Engineer: The target is a DUF7540 domain-containing protein: MAKTIYRREKLEQELGHVGAQNFMSRQVERAVNSPRCSKVCRVWHRDGDKRVLDEVIISGQANYQL

The starting nanobody is: EVQLVESGGGVVQPGGSLRLSCAASGFISDNVDDYWYRQAAGIERELIASILRSGRTDYADSVKGRFTISRDNSENTMYLQMNSLRAEDTGLYYCVKDILTPYSPTRSVFSMHWGQGTLVTVSS

Predicted complex (target, then binder):
């Protein structure tokens, strides 16, 4: 079963904080709508009143989904 | 690892009823939101019913009054009672469990799992 992992720290290097959060959120939406996806894990941490996505792990899809 | 298996689908006449079941293998905590989705050919998944970890239920307008979601946490099983079925209810029905695991005081994991689905066909 294929797994795709997105990590906030790596994505921030190329997209910045807001870009990384938006990118990971978009991948969750795409996975939820994919007929091949069987599992999505979303790892959050709390920073004061804010929730920050640290990691998204998608199972049952190819490595990249537009 | 949690695996979900849907059952209870089949062919039924308009106006008929079906009861779908979603059984989970593996350990599941009480910290679960449960959902039913359906997907007709060429259409994106439609959320049709939810039962939150609090026990609150919600339904899409298209099924409200006809479908009832329920669950039995002692058996790790969720149900969808479907009454007054219509042709437009035809599709692949699958359950979703979104499981919260507190990892630390500030870090949590939400694991959303899907089954393969059970086919419901409503035809005259």
């Amino acid at each position: 079963m294929a797994k795709t992992i997105y990590r906030r720290e790596k994505l921030e290097q190329e997209l910045g904080h807001v870009g990384a959060q938006n990118f990971m959120s978009r991948q969750v939406e795409r996975a939820v709508n994919s007929p091949r996806c069987s599992k999505v894990c979303r790892v959050w941490h709390r920073d004061g009143d804010k929730r920050v996505l640290d990691e998204v792990i998608i199972s049952g899809q190819a490595n990249y989904q537009l | 690892e949690v695996q979900l298996v849907e059952s209870g689908g089949g062919v039924v006449q308009p106006g008929g009823s079906l009861r779908l079941s979603c059984a989970a293998s593996g350990f599941i905590s009480d910290n679960v939101d449960d959902y039913w989705y359906r997907q007709a050919a060429g259409i994106e998944r439609e959320l049709i019913a939810s039962i939150l970890r609090s026990g609150r239920t919600d339904y899409a307008d298209s099924v409200k009054g006809r479908f009832t979601i329920s669950r039995d946490n002692s058996e790790n099983t969720m149900y969808l009672q479907m009454n007054s079925l219509r042709a437009e209810d035809t599709g692949l029905y699958y359950c979703v469990k979104d499981i919260l695991t507190p990892y630390s005081p500030t870090r949590s994991v939400f694991s959303m799992h899907w089954g393969q689905g059970t086919l419901v066909t409503v035809s005259s």

Analyst: All structures and outcomes here are computed predictions, not laboratory measurements.

Engineer: Numbering each chain sequentially, what happens with glutamate in place of Ser111, in the binder's CDR3 loop?

Analyst: Ser111 only grazes target Val40, Cys41 and Arg42. Predicted binding is about unchanged, so the start remains the template. Glutamate rests against target Lys39 and Cys41, but binder Phe110 loses a hydrogen bond to target Arg42, perhaps cancelling the benefit.

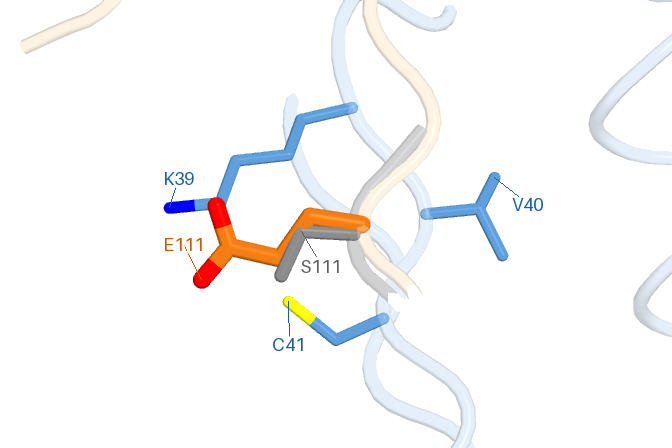
Glutamate (orange) in place of Ser111 (gray), with target Lys39, Val40 and Cys41 in blue. Here and below, any dashes link polar atoms that lie close in one sampled model; the text goes by what most predictions agree on, which may be fewer bonds.

Engineer: What about tyrosine in place of Asp98 and glycine in place of Ser111?

Analyst: Asp98, also in CDR3, forms a salt bridge with target Arg42, which Ser111 merely brushes. The modelled interaction gets much weaker, and no reliable pose emerges. Losing the charge pair and loosening the backbone could both contribute.

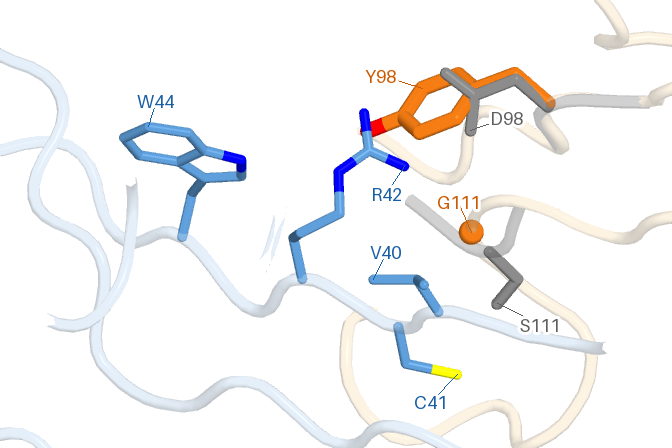
Tyrosine in place of Asp98 and glycine in place of Ser111, overlaid on the template's pose, with target Cys41 and Arg42.

Engineer: And glutamate in place of Thr106, with tryptophan in place of Met112?

Analyst: These CDR3 residues make backbone hydrogen bonds with target Arg46 and Val40, respectively. The candidate underperforms in silico. Its placement is too uncertain to show which replacement is responsible.

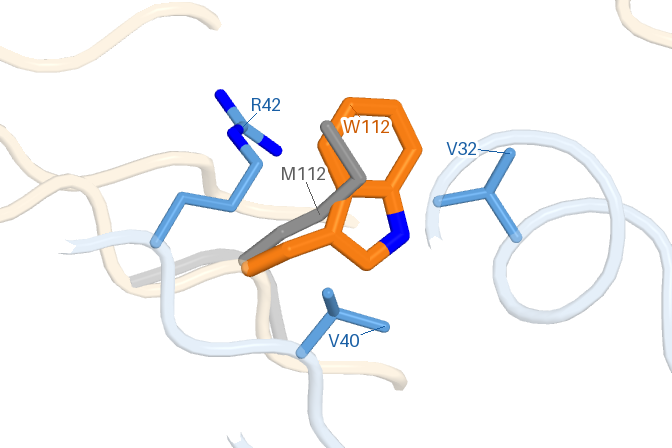
Tryptophan in place of Met112, with target Val32, Val40 and Arg42.

Engineer: How do serine in place of Val109 and threonine in place of Ser111 fare?

Analyst: Val109 lies against target Val43, while Ser111 skims the same strand. The pair is predicted to strengthen binding and becomes the template. Ser109 keeps the Val43 contact, and Thr111 meets target Lys39 and Cys41. Binder Met112 gains target Arg42, and framework contacts shift. Threonine's branched side chain favors an extended backbone, which may suit pairing with the target strand, though neither replacement is isolated.

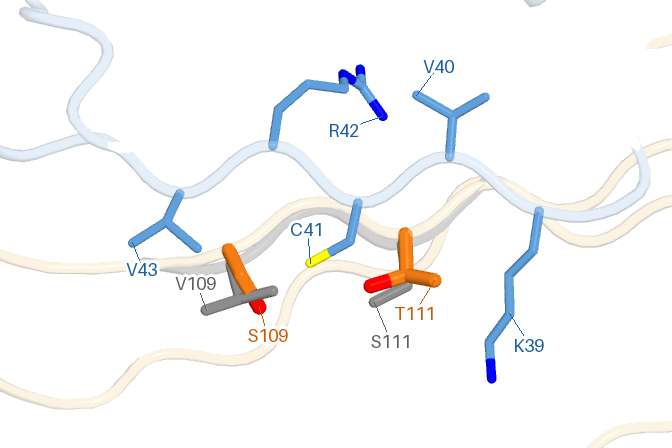
Serine in place of Val109 and threonine in place of Ser111, with target Lys39, Cys41 and Val43.

Engineer: What about asparagine in place of Asp98 and phenylalanine in place of Arg107?

Analyst: Asp98 pairs with target Arg42. Arg107 forms a salt bridge with target Asp54 and touches Val43 and His45. This candidate underperforms badly in silico, with no dependable pose. Removing both charge pairs is a plausible cause.

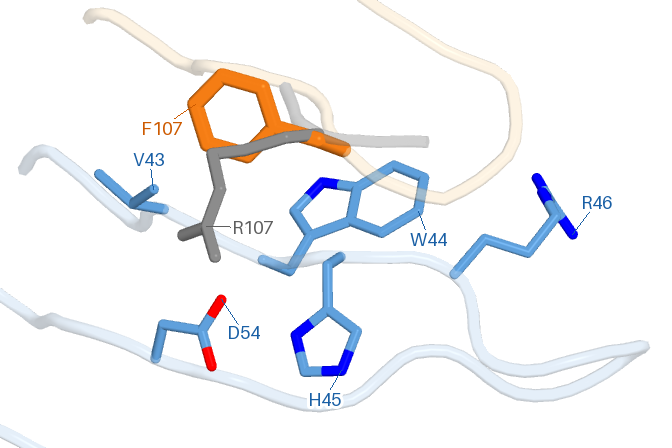
Phenylalanine in place of Arg107, overlaid on the template's pose, with target Val43, His45 and Asp54.

Engineer: And lysine in place of Phe110 alone?

Analyst: Phe110, in CDR3, bonds to target Arg42 through its backbone and lies against Arg42 and Trp44. Lysine is predicted to weaken binding sharply. No pose can be trusted, but a positive charge beside that arginine probably makes a poor substitute for an aromatic ring.

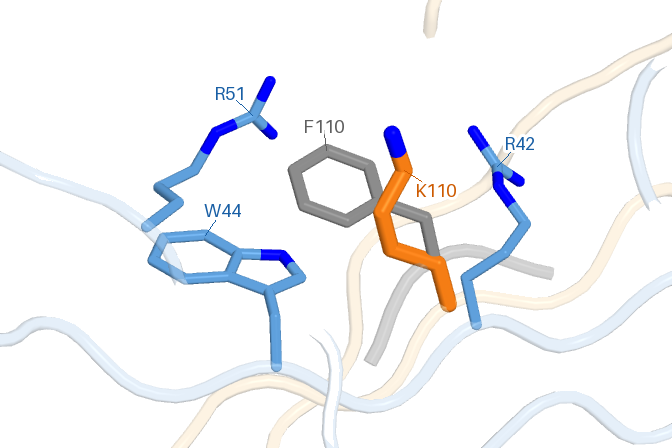
Lysine in place of Phe110, overlaid on the template's pose, with target Arg42, Trp44 and Arg51.

Engineer: What comes of arginine in place of Tyr103 and tryptophan in place of Ser108?

Analyst: In CDR3, Tyr103 touches target Val43, while Ser108 touches target Trp44 and pairs with its backbone. The modelled interaction stays about level, and the template stands. Trp108 additionally reaches target His45, Arg46 and Arg51, but Arg103 has no stable partner and binder Arg107 loses its salt bridge. The gains and losses may balance.

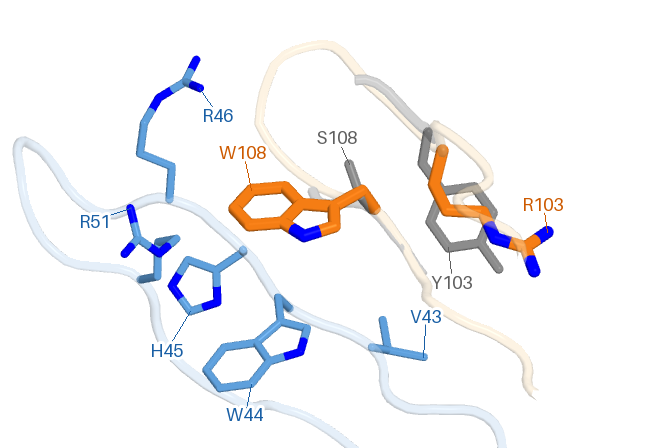
Arginine in place of Tyr103 and tryptophan in place of Ser108, with target Val43, Trp44 and Arg46.

Engineer: What about leucine in place of Tyr103?

Analyst: Here only the ring against target Val43 changes. The modelled interaction gets stronger, making this the template. Leucine hardly reaches Val43, and binder Arg107 loses its contact with that residue, so the contacts do not explain the gain.

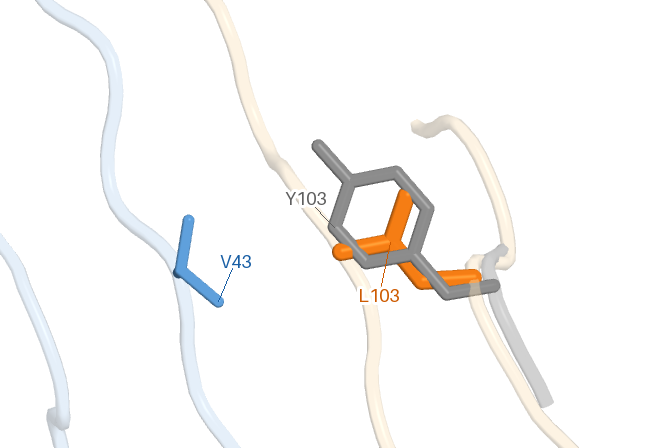
Leucine in place of Tyr103, with target Val43.

Engineer: And serine in place of Thr111, with tyrosine in place of His113?

Analyst: Both CDR3 residues touch target Lys39, and Thr111 also meets Cys41. The candidate underperforms in silico. Tyrosine keeps the lysine contact, but serine only skims the strand, and framework contacts with target Asn33 and Pro35 are lost. This fits a preference for threonine, although tyrosine may share the blame.

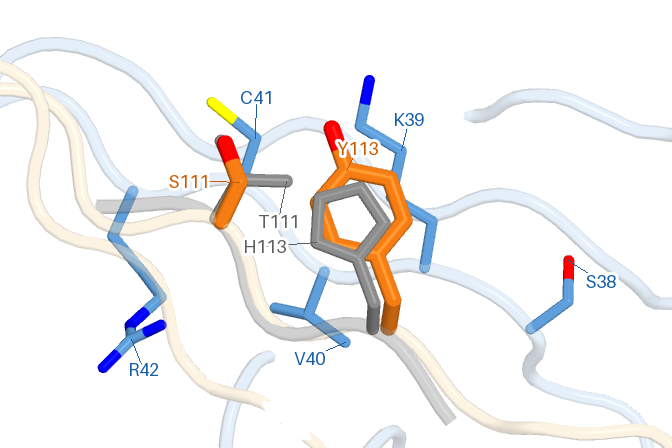
Serine in place of Thr111 and tyrosine in place of His113, with target Lys39 and Cys41.

Engineer: How does threonine in place of Phe110 do?

Analyst: The original ring sits against target Arg42 and Trp44. The replacement is predicted to weaken binding. Threonine keeps the backbone pairing and hydrogen-bonds to both residues, but nestles only against Trp44. Those polar bonds apparently cannot make up for a large hydrophobic side chain.

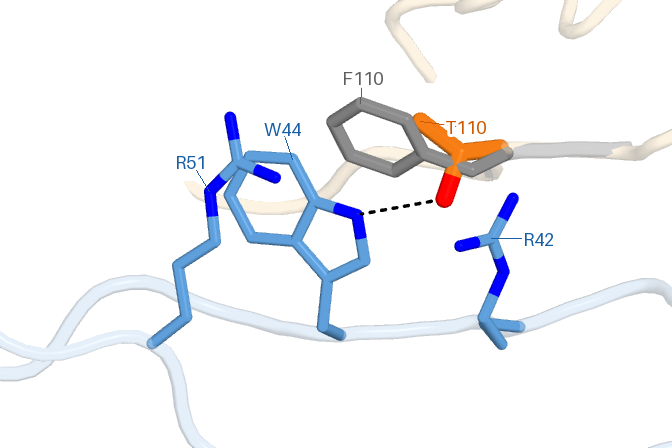
Threonine in place of Phe110, with target Arg42, Trp44 and Arg51.

Engineer: And aspartate in place of Thr111?

Analyst: Thr111 contacts target Lys39 and Cys41. The modelled interaction gets weaker. Aspartate keeps only Cys41 and forms no salt bridge with the lysine, while binder Met112 loses target Val32 and Arg42. Aspartate's low tendency to form strands may unsettle this stretch.

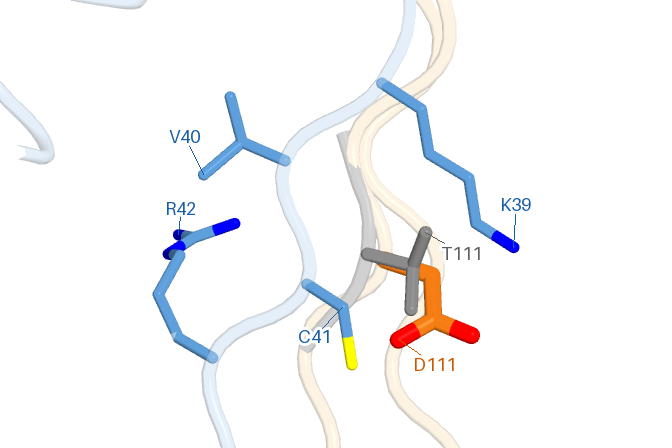
Aspartate in place of Thr111, with target Lys39 and Cys41.

Engineer: What about leucine in place of Phe110 and phenylalanine in place of Met112?

Analyst: Phe110 covers target Arg42 and Trp44, while Met112 touches target Val32 and Arg42. The pair is predicted to weaken binding greatly. Both positions keep their backbone bonds, and Phe112 adds packing against target Val40. However, leucine loses Trp44, and framework Glu44 and Arg45 lose contacts with target Asn33. A rigid ring at 112 may nudge the framework away from the target helix.

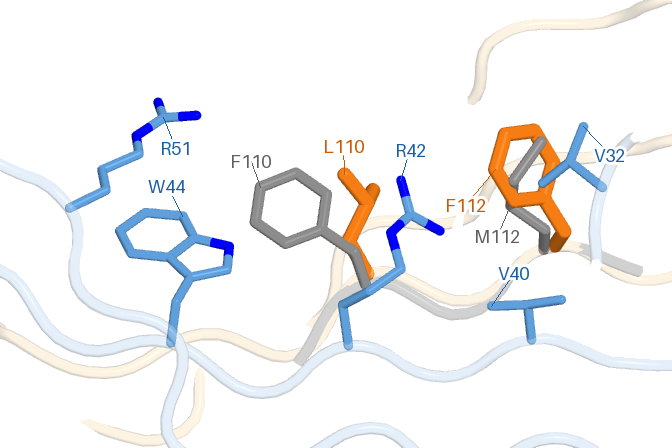
Leucine in place of Phe110 and phenylalanine in place of Met112, with target Val32, Val40, Arg42 and Trp44.

Engineer: What happens with tyrosine in place of Ser109 and glycine in place of Thr111?

Analyst: In this template Ser109 only brushes target Cys41, Arg42 and Val43, while Thr111 meets target Lys39 and Cys41. The modelled interaction gets far weaker. Tyrosine reaches Cys41, but glycine makes little contact, and binder Phe110 and Met112 each lose a contact with Arg42. Glycine may leave the segment too flexible, though tyrosine's share is unknown.

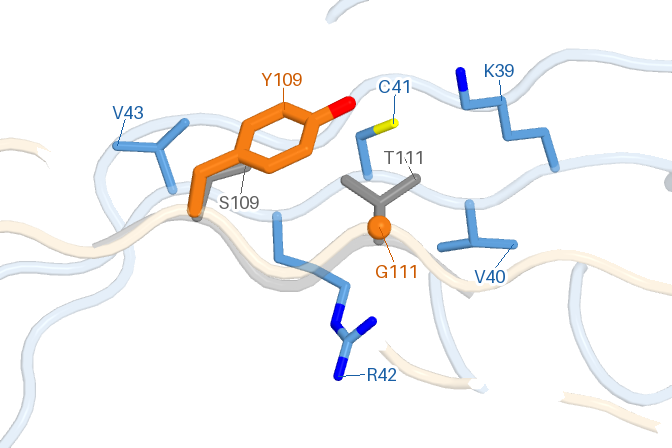
Tyrosine in place of Ser109 and glycine in place of Thr111, with target Lys39, Cys41 and Arg42.

Engineer: And isoleucine in place of Ser108, with tryptophan in place of Thr111?

Analyst: Ser108 lies against target Trp44, and Thr111 against target Lys39 and Cys41. This candidate underperforms in silico. Isoleucine retains just the backbone bond, tryptophan touches only Cys41, and binder Met112 loses target Arg42. The added bulk seems to fit poorly at one or both positions.

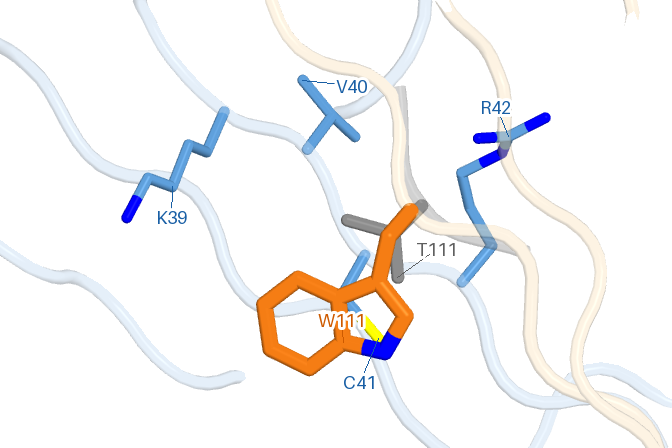
Tryptophan in place of Thr111, with target Lys39, Cys41 and Arg42.

Engineer: How about arginine in place of Ser109 and leucine in place of Phe110?

Analyst: Ser109 grazes the target strand, and Phe110 rests on target Arg42 and Trp44. Predicted binding is essentially unchanged, so the template stays. Arg109 settles against target Cys41 and Val43, possibly offsetting leucine's loss of Trp44. Since leucine is tolerated here, Phe112 looks the likelier problem in their earlier pairing.

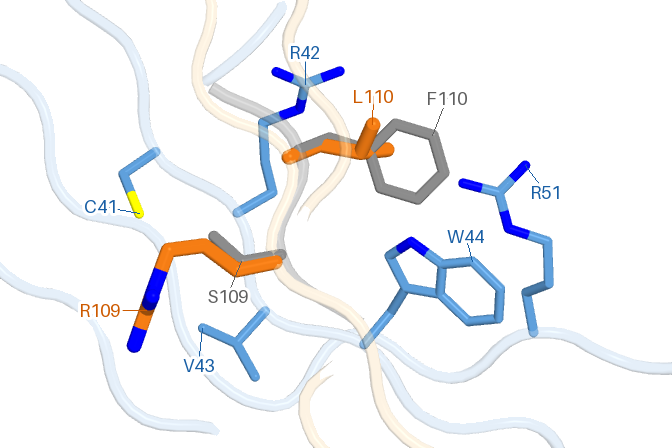
Arginine in place of Ser109 and leucine in place of Phe110, with target Cys41, Arg42, Val43 and Trp44.

Engineer: What about isoleucine in place of Ser108 with tryptophan in place of Met112?

Analyst: Ser108 contacts target Trp44, and Met112 touches target Val32 and Arg42. The pair is predicted to weaken binding. The backbone bonds survive, but Trp112 trades Arg42 for packing against target Val40, and the framework loses contacts with target Asn33 and Pro35. As with phenylalanine, a ring at 112 may crowd the site.

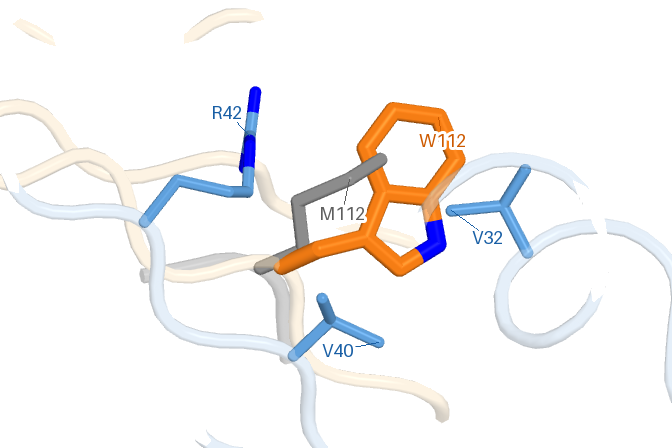
Tryptophan in place of Met112, with target Val32, Val40 and Arg42.

Engineer: And isoleucine in place of Leu103, with histidine in place of Arg107?

Analyst: Leu103 scarcely meets target Val43, and Arg107 leans on target His45. The modelled interaction gets weaker. Yet isoleucine sits against Val43, and histidine keeps His45 while adding a hydrogen bond to target Asp54. The contacts leave this decline unexplained.

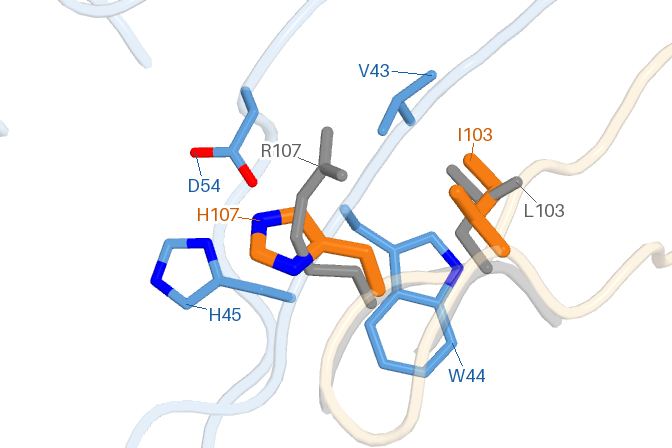
Isoleucine in place of Leu103 and histidine in place of Arg107, with target Val43, His45 and Asp54.

Engineer: What comes of leucine in place of Ser108 and glutamate in place of His113?

Analyst: Ser108 touches target Trp44, and His113 touches target Lys39. The candidate outperforms the template in silico and takes its place. Leucine keeps only the backbone bond, glutamate stays against Lys39, and binder Leu103 gains packing with target Val43, while some contacts elsewhere disappear. A negative charge near the lysine may help, but no salt bridge appears and neither replacement is isolated.

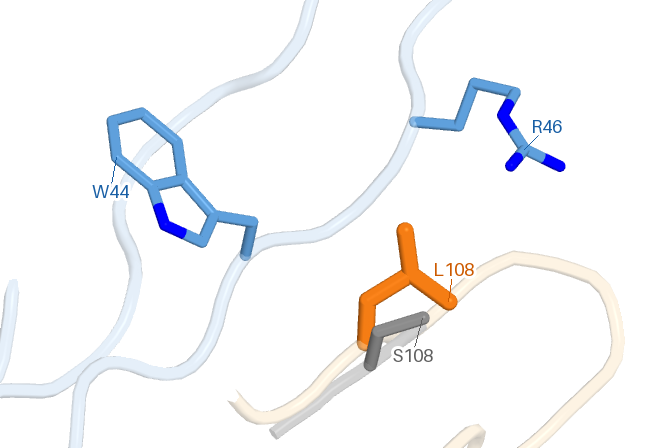
Leucine in place of Ser108, with target Trp44 and Arg46.

Engineer: And glutamate in place of Asp98, with aspartate in place of Thr111?

Analyst: Asp98 holds the salt bridge to target Arg42, and Thr111 touches target Lys39. The modelled interaction gets much weaker, with no credible pose. Aspartate at 111 is already unfavorable alone, and glutamate's extra length may misalign the bridge despite preserving its charge.

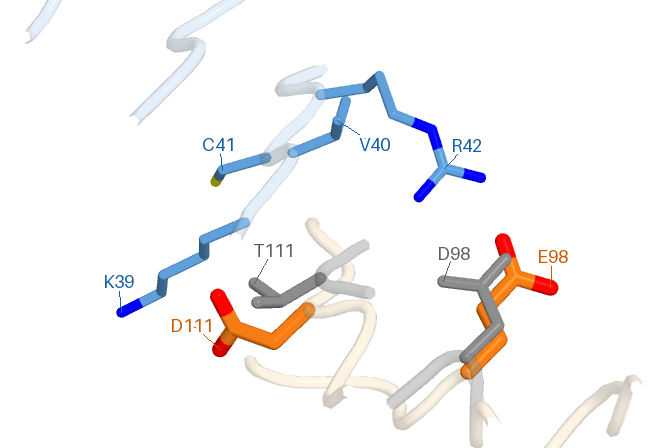
Glutamate in place of Asp98 and aspartate in place of Thr111, overlaid on the template's pose, with target Lys39 and Arg42.

Engineer: Which candidate ranks highest overall?

Analyst: The one carrying Leu103, Leu108, Ser109, Thr111 and Glu113. It far outperforms the start in silico, and its interface is predicted with confidence. Its sequence is: EVQLVESGGGVVQPGGSLRLSCAASGFISDNVDDYWYRQAAGIERELIASILRSGRTDYADSVKGRFTISRDNSENTMYLQMNSLRAEDTGLYYCVKDILTPLSPTRLSFTMEWGQGTLVTVSS

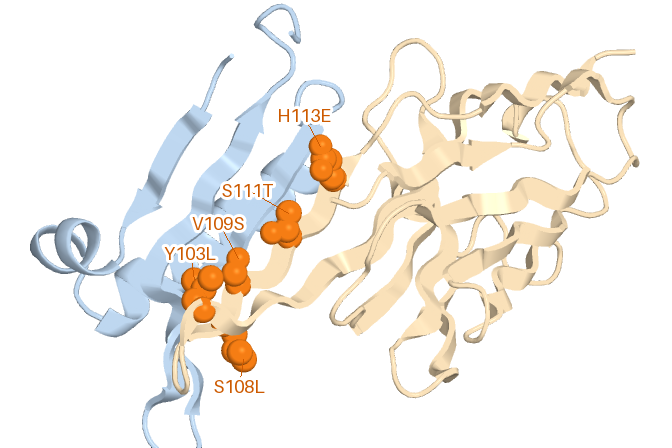
The final complex, with the target pale blue, the binder pale orange and side chains that differ from the start as orange spheres.

Engineer: What does this target want from a binder?

Analyst: The predictions favor a CDR3 that runs along the target strand, with binder positions 106, 108, 110 and 112 and framework Trp114 pairing backbones with target Arg46, Trp44, Arg42, Val40 and Ser38, respectively. Framework Tyr37, Gln39 and Arg45 hold the neighboring target helix and loop.

Around target Arg42, they favor binder Asp98 for its salt bridge, a large hydrophobic residue at 110, preferably phenylalanine, and flexible methionine at 112. Near target Lys39, they favor threonine at 111 and glutamate at 113, though these gains come paired with Ser109 and Leu108, respectively. Leucine at 103 improves on tyrosine by itself.

They disfavor lysine or threonine at binder position 110 and aspartate at 111. On the evidence of paired replacements only, they also disfavor changing Asp98 or Arg107, glycine or tryptophan at 111, and aromatic rings at 112. Extra contacts alone do not guarantee stronger predicted binding.